The starting design is a 64-residue minibinder that sits against bacterial ribonuclease H through its second and third helices and the loop between them.

Target: MQKKITIYTDGACSGNPGKGGWGAMLMYGDAVRELSGYSPATTNNRMELTAAIEALRALKEPCSVALYSDSSYVVNAFREGWLDRWTRNNWKTAAKKNVENTDLWKQILELTARHTVTFHKVKGHSDNPYNNRCDELARQAIQKKP

Starting binder: QSGMSDKEFKKFLLSLFEILIERAKSEEDRRDLEEEKYQLDGSNPERFEEAIEVIEKYIEKLKQ

Modelled complex:
Amino acid sequence: MQKKITIYTDGACSGNPGKGGWGAMLMYGDAVRELSGYSPATTNNRMELTAAIEALRALKEPCSVALYSDSSYVVNAFREGWLDRWTRNNWKTAAKKNVENTDLWKQILELTARHTVTFHKVKGHSDNPYNNRCDELARQAIQKKP
Amino acid sequence: QSGMSDKEFKKFLLSLFEILIERAKSEEDRRDLEEEKYQLDGSNPERFEEAIEVIEKYIEKLKQ
Repeated sequence: MQKKITIYTDGACSGNPGKGGWGAMLMYGDAVRELSGYSPATTNNRMELTAAIEALRALKEPCSVALYSDSSYVVNAFREGWLDRWTRNNWKTAAKKNVENTDLWKQILELTARHTVTFHKVKGHSDNPYNNRCDELARQAIQKKP
Repeated sequence: QSGMSDKEFKKFLLSLFEILIERAKSEEDRRDLEEEKYQLDGSNPERFEEAIEVIEKYIEKLKQ
């Protein structure tokens, strides 16, 4: 039986493109682990993807994961079948344009093949304390790396 | 007289995608427009020309 992990993620970017940060909370029972990181020149969407990637990469064994993100970009790629199509059509959108951030999408696909992951949308303007903490972690990472 | 920054122009293009999504006549078109909108939102200005081509295609499709 796989461990059941709850993950919250968030990304932030001042400027967009610009300085970015990401935060994640990994929860198993009463245990909580916080992660964060900084990127000097990035976009908000790259930070949202990076948060999910780094959180999943921190798992030391295959897990059952419920991953929460407020990013429709991240969540819809899984829930709307975009990734399934992209992997079959050489990373083109339905309009036959190049998919952005394929370097990160390929990384997250490798991680979701190792774990059992479901993606869940956090509601906008939510009072969710875990999403709020991830936002704080992301913004603090930007401040620490001026 | 007035020029748009890349950030302002991206917001303008994103607003055009929202209009096209709202007026899309099929779920397939709506889904395809949303996919491209999110590509633009996460991109650098080099994506602007591709986004304009998609917008023009779907404006023409609405005229039919």

All structures and binding effects described here are computed, and none has been measured.

On binder helix 2, E35 lies against target W82, W86 and T93 and forms a salt bridge with R85. Binder Y38 rests on target S72, Y73 and W82, while binder Q39 hydrogen-bonds to the backbone of target E100. From helix 3, R47 and E53 pair with the opposite charges of target E100 and K97, respectively. Each variant is built on the running best and compared with it.

## Variant 1: Q39F

What does a phenyl ring do in place of this helix 2 amide?

Prediction: With Q39F, predicted affinity falls sharply. Glutamine touches target T93 and V99 and bonds to the E100 backbone. The variant cannot be placed reliably, but a rigid, nonpolar ring plausibly fits poorly against this target loop.

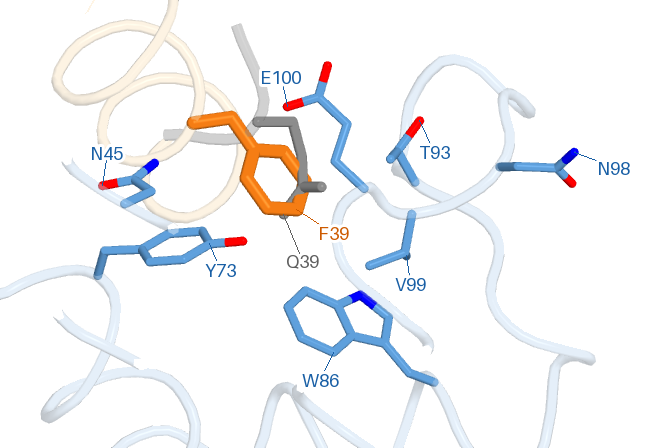
Q39F near target T93, V99 and E100, with the old side chain gray, the new one orange and target residues blue. Throughout, dashed lines are the polar contacts of just the one model drawn; some don't hold up in repeat predictions, and the text doesn't count them.

## Variant 2: N44S

How does a shorter polar side chain fare in the binder's loop?

Prediction: N44S is predicted to be beneficial and joins the running best. Asparagine only grazes target P17, whereas serine lightly brushes N16, P17 and T43. Binder G42 gains a backbone-to-backbone hydrogen bond with target N45, suggesting that the loop settles closer.

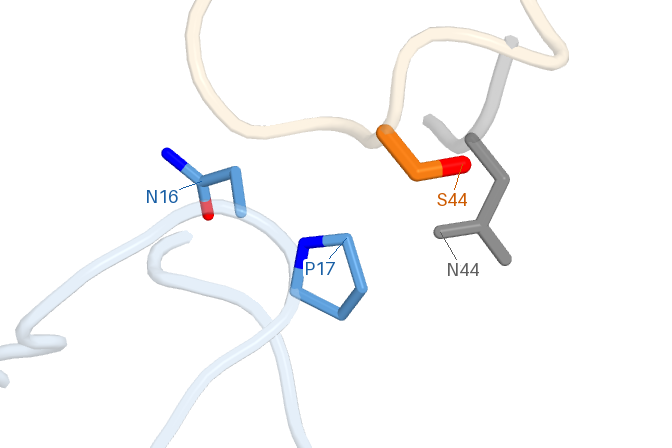
N44S beside target N16 and P17.

## Variant 3: Q39Y and S43Y

What happens with tyrosines in both helix 2 and the loop?

Prediction: Q39Y with S43Y is predicted to be strongly deleterious. Binder Q39 meets target T93 and E100, and binder S43 skims target N16, N45 and E100. No dependable binding mode emerges afterward; either ring could be too bulky.

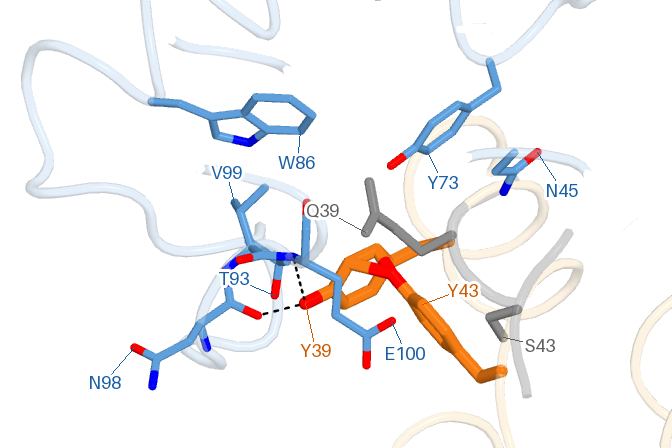
Q39Y and S43Y near target N45, T93 and E100.

## Variant 4: E35L and R47T

What follows from removing a charge on each contacting helix?

Prediction: E35L with R47T leaves predicted affinity about level, and neither is kept. The salt bridges to target R85 and E100 vanish, along with several hydrogen bonds, and binder Y38 leaves target W82. However, leucine still covers target W82 and W86, threonine touches E100, and binder S43 gains a hydrogen bond to that glutamate. These contacts may offset the losses.

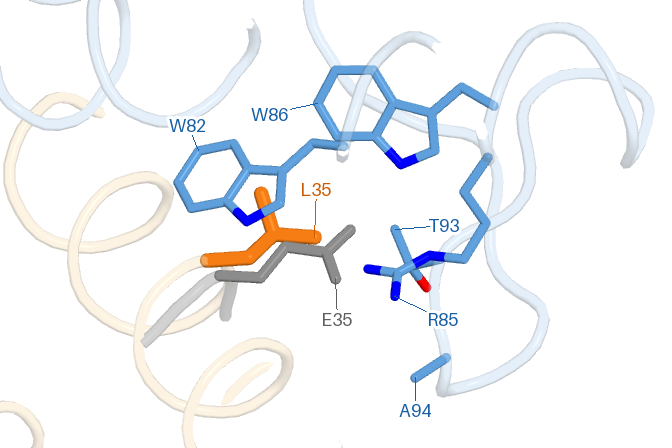
E35L among target W82, R85 and W86.

## Variant 5: E34H, G42D and R47M

How do substitutions spread across helix 2, the loop and helix 3 combine?

Prediction: Predicted affinity falls with E34H, G42D and R47M. Binder position 34 stays marginal, and D42 trades glycine's backbone pairing for hydrogen bonds to target T43, N45 and N101. Methionine keeps none of arginine's hold on target N98 and E100. That loss, or the cost of burying an aspartate, may outweigh the new bonds.

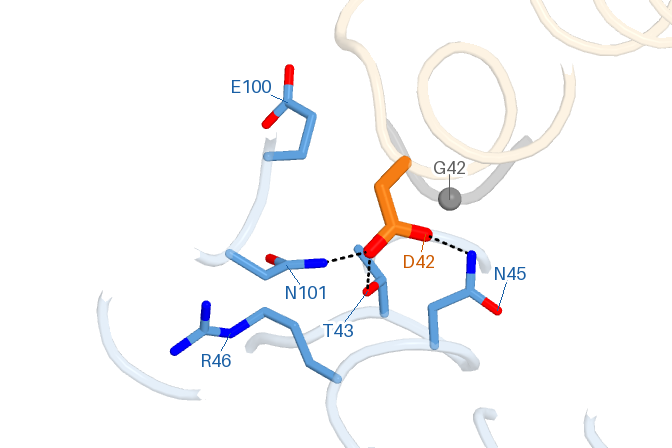
G42D near target T43, N45 and N101, with the old binder laid onto the new pose.

## Variant 6: E35D and R47K

Does side-chain shape matter on the two helices when the charges are preserved?

Prediction: E35D with R47K brings a large fall in predicted affinity. The original residues form salt bridges to target R85 and E100, and the variant has no trustworthy placement. Aspartate may bring its charge too near the helix to reach R85, while lysine lacks arginine's broad hydrogen-bonding group.

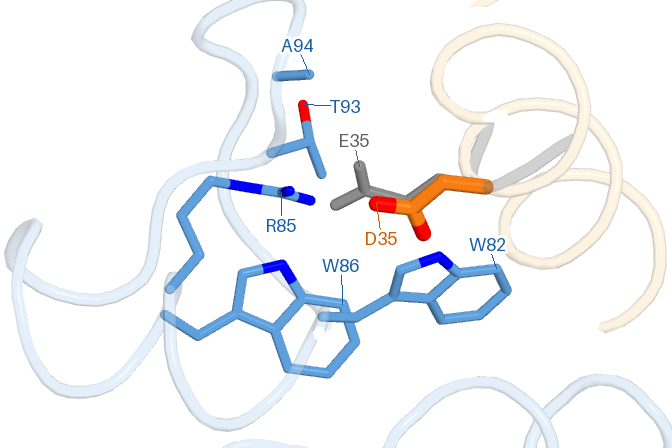
E35D near target W82, R85 and W86, with the variant laid onto the earlier pose.

## Variant 7: D41N and V54K

What if helix 2 loses an acid and helix 3 gains a lysine?

Prediction: Together, D41N and V54K are predicted to be highly deleterious. Binder D41 hardly meets target N16, whereas binder V54 nestles against target A95 and K97. The new arrangement is uncertain, though a lysine beside K97 could replace nonpolar contact with repulsion.

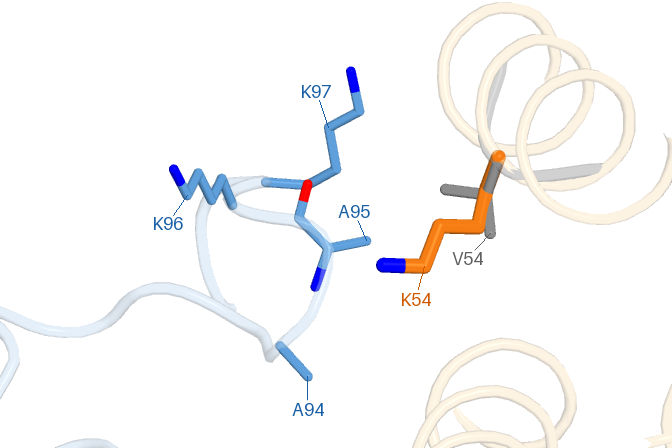
V54K near target A95, K96 and K97, with the variant overlaid on the earlier pose.

## Variant 8: E34F

What does an aromatic ring do at this helix 2 position?

Prediction: E34F is predicted to be neutral and is not carried forward. Glutamate grazes target N76 and W82, and phenylalanine grazes only W82. The position seems too peripheral for the ring to bury much surface.

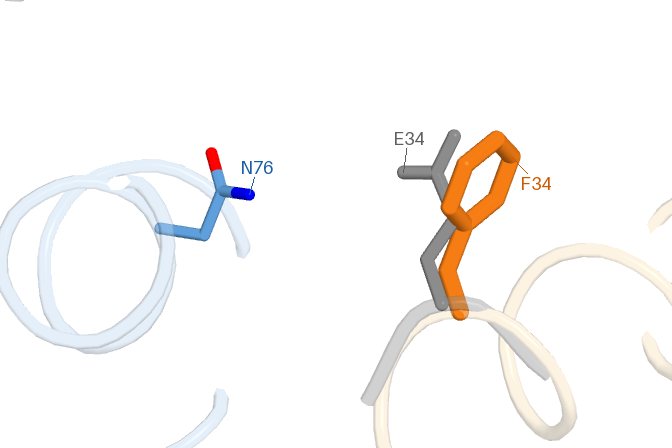
E34F beside target N76.

## Variant 9: Q39H and G42A

How does histidine in helix 2 combine with alanine in the loop?

Prediction: Predicted affinity falls steeply for Q39H with G42A. The original residues bond to the backbones of target E100 and N45, respectively, and the variant's position is unresolved. Histidine may not mimic glutamine's shape, or alanine's methyl group may hinder the loop's close approach.

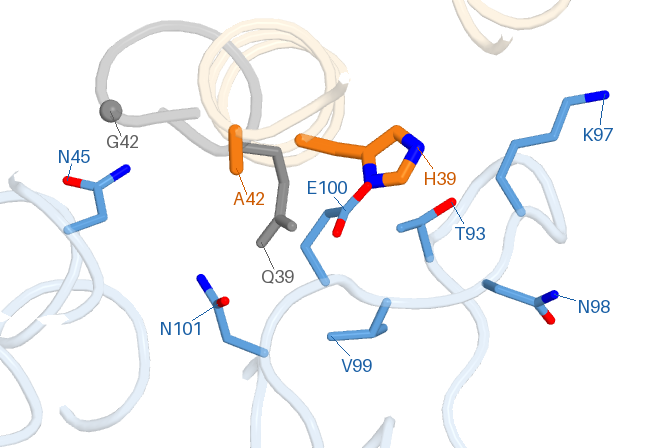
Q39H and G42A near target N45, T93 and E100.

## Variant 10: R31P and E36D

What do a proline and a shorter acid do within helix 2?

Prediction: R31P with E36D is predicted to be severely deleterious. Binder R31 only skirts target E80 and W82, but binder E36 hydrogen-bonds to target T93 and lies against A95. With no reliable model of the new complex, likely causes are proline disrupting the helix and aspartate falling short of T93.

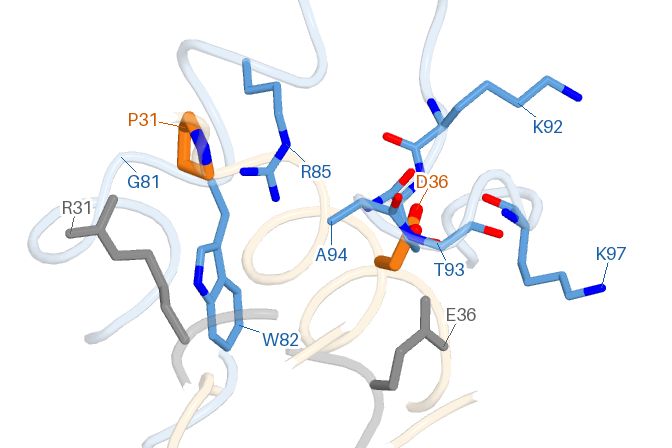
R31P and E36D near target W82, T93 and A95, with the variant set on the earlier pose.

## Variant 11: S43G

What happens when this loop residue loses its side chain?

Prediction: S43G raises predicted affinity and is carried forward. Serine and glycine both make only faint contact around target N16 and N45, but binder G42 gains a backbone hydrogen bond with target N44. Glycine's conformational freedom probably helps the two backbones align.

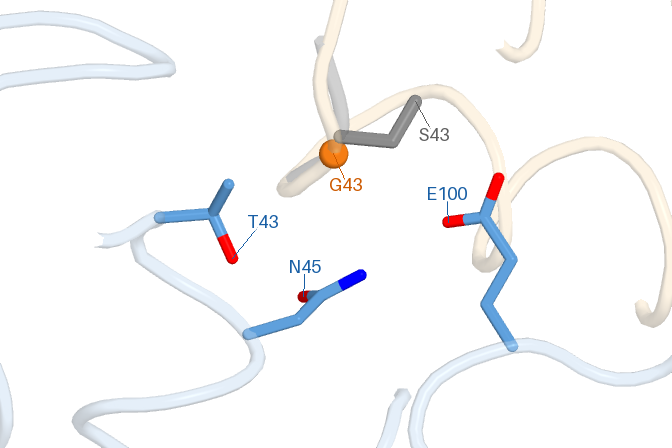
S43G near target T43, N45 and E100.

## Variant 12: R47Y and E50N

How does helix 3 fare with a ring and an amide replacing charged residues?

Prediction: Predicted affinity rises with R47Y and E50N, and both enter the running best. Tyrosine gives up arginine's bonds to target N98 and E100 and lies against K97 and E100, while asparagine retains contact with K97. Binder E36 and D41 gain hydrogen bonds to target A95 and N45, respectively. The ring may suit the hydrocarbon stems of lysine and glutamate, although neither substitution is tested alone.

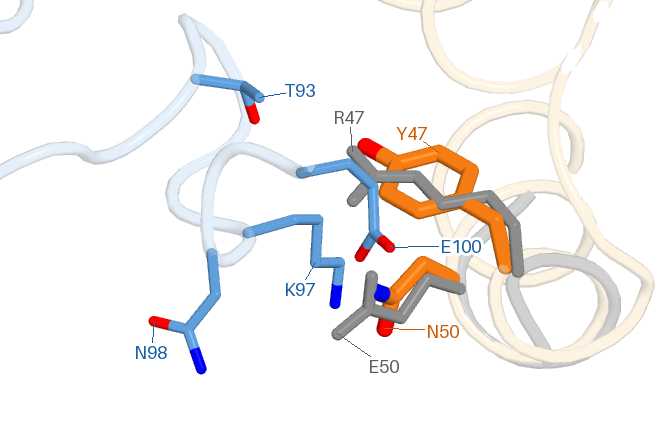
R47Y and E50N near target K97, N98 and E100.

## Variant 13: Y38M and N50Q

What comes of a flexible chain in helix 2 and a longer amide in helix 3?

Prediction: Y38M with N50Q lowers predicted affinity greatly. Methionine keeps tyrosine's contacts with target S72, Y73 and W82 and adds N76, while glutamine adds a bond to the target N98 backbone. These contacts do not explain the fall. Elsewhere, binder Q39 changes partners and binder E36 and D41 lose their newly gained hydrogen bonds, hinting at a shifted fit.

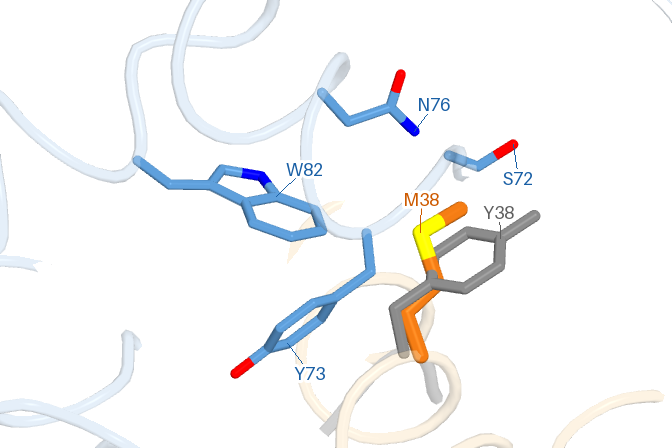
Y38M among target S72, Y73, N76 and W82.

## Variant 14: Q39N

Does it matter if this helix 2 amide is one carbon shorter?

Prediction: Q39N is predicted to be strongly deleterious. Asparagine loses glutamine's contact with target T93 and its bond to E100, merely brushing N45, Y73 and E100. Binder E35 and E36 also lose contacts along target T93 to A95, so glutamine's length appears to help seat the helix.

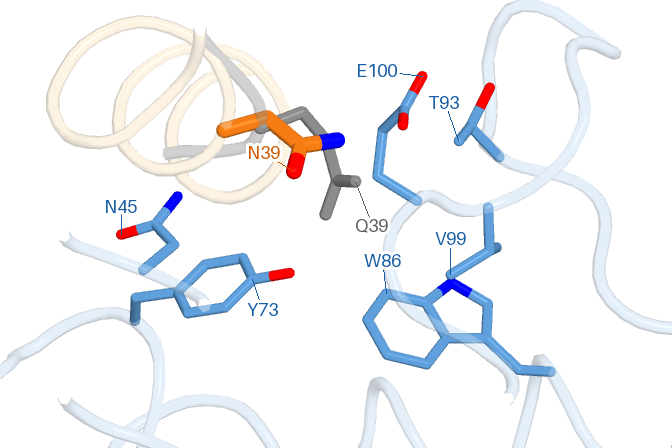
Q39N near target N45, Y73, T93 and E100.

## Variant 15: E34I, D41K and V54I

What results from an isoleucine on each contacting helix and a charge reversal in helix 2?

Prediction: E34I, D41K and V54I are predicted to be beneficial as a set, and all are kept. Binder I34 stays marginal, K41 loses the backbone bond to target N45, and I54 occupies valine's place against target A95 and K97. Binder E36 gains a bond to target A94, while binder Q39 and G42 lose theirs to target E100 and N44. Isoleucine may fill the space at 54 better, but the contacts single out no cause.

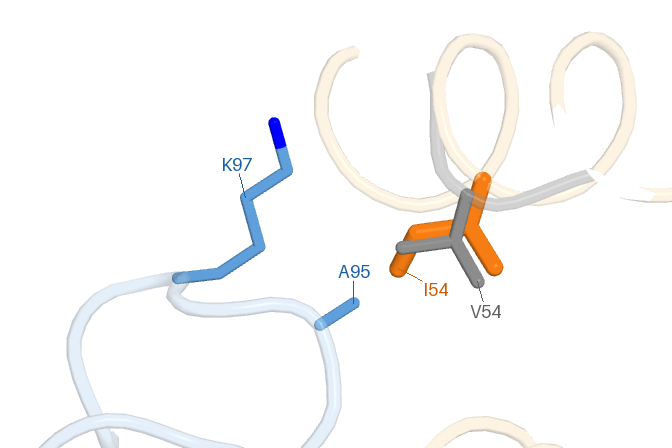
V54I beside target A95 and K97.

## Variant 16: N50K

What does a positive charge do at this helix 3 position?

Prediction: Predicted affinity falls with N50K. Lysine preserves the contact with target K97 and adds a salt bridge to E100, while binder E35 shifts its packing from target A94 to T93. Repulsion from K97 may cost more than the new bridge returns.

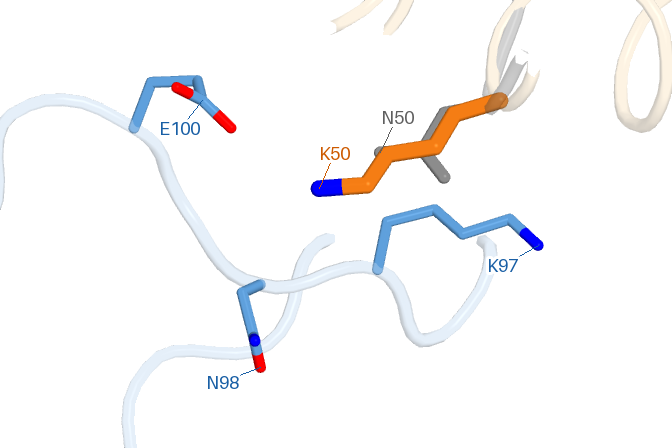
N50K near target K97, N98 and E100.

## Variant 17: R31K

Does the choice of basic residue matter here in helix 2?

Prediction: R31K is predicted to be neutral, so the running best keeps arginine. Neither side chain contacts the target consistently, which probably explains the indifference.

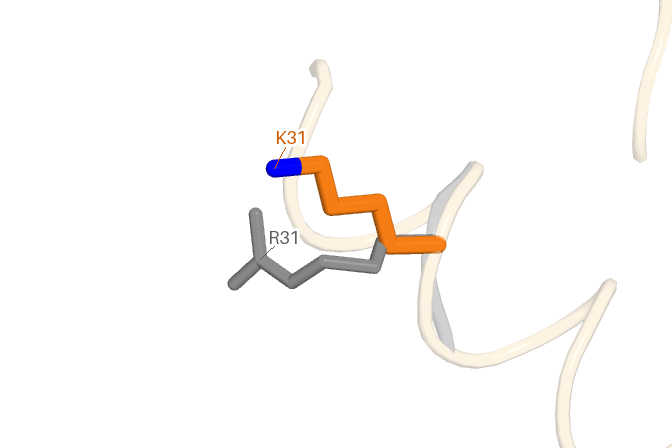
R31K, with no target residue close enough to draw.

## Variant 18: G43Y, S44K and E46Q

How do larger loop residues combine with an amide early in helix 3?

Prediction: G43Y, S44K and E46Q send predicted affinity sharply down. Beforehand, binder G43 skims the target surface, S44 hydrogen-bonds to target E100, and binder E46 sits near that same negative charge. The variant cannot be positioned with confidence. Crowding in the loop may overwhelm any relief from repulsion.

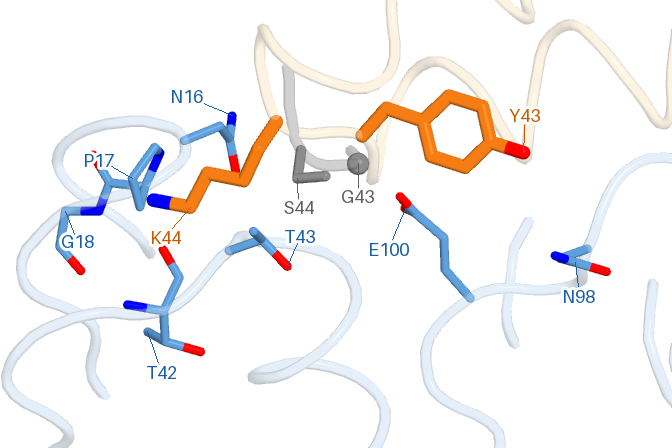
G43Y and S44K near target N16, P17, T43 and E100, with the variant laid onto the earlier pose.

## What the target wants from a binder

The best design overall is variant 15, carrying E34I, D41K, S43G, N44S, R47Y, E50N and V54I. Its predicted affinity is far above that of the start, and its interface is modelled with confidence.

Final binder: QSGMSDKEFKKFLLSLFEILIERAKSEEDRRDLIEEKYQLKGGSPEYFENAIEIIEKYIEKLKQ

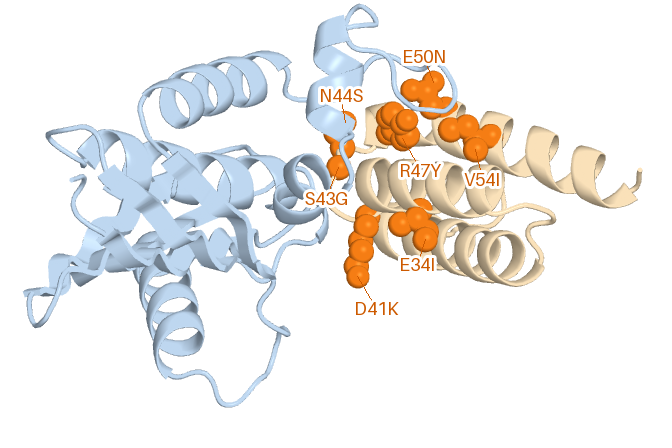
The final complex, with the target pale blue, the binder pale orange and side chains that differ from the start as orange spheres.

The predictions favor keeping the core of helix 2: E35 against target W82, R85 and W86, E36 bonded along target T93 to A95, Y38 on target S72, Y73 and W82, and Q39 against target W86 and T93. Glutamine at 39 has the clearest support, since both a ring and a shorter amide are predicted to be strongly deleterious alone. Leucine at 35 is tolerated in one combination.

In the loop, they favor glycines at 42 and 43 and serine at 44, which appear to let the backbone approach target N45. On helix 3, they favor surrounding target K97 with an aromatic residue at 47, a short neutral amide at 50, an acid at 53 and a branched nonpolar residue at 54, though this rests largely on contacts and combined substitutions. They disfavor variants with bulky loop residues, lysines near target K97, shortened acids at 35 or 36, or proline within helix 2.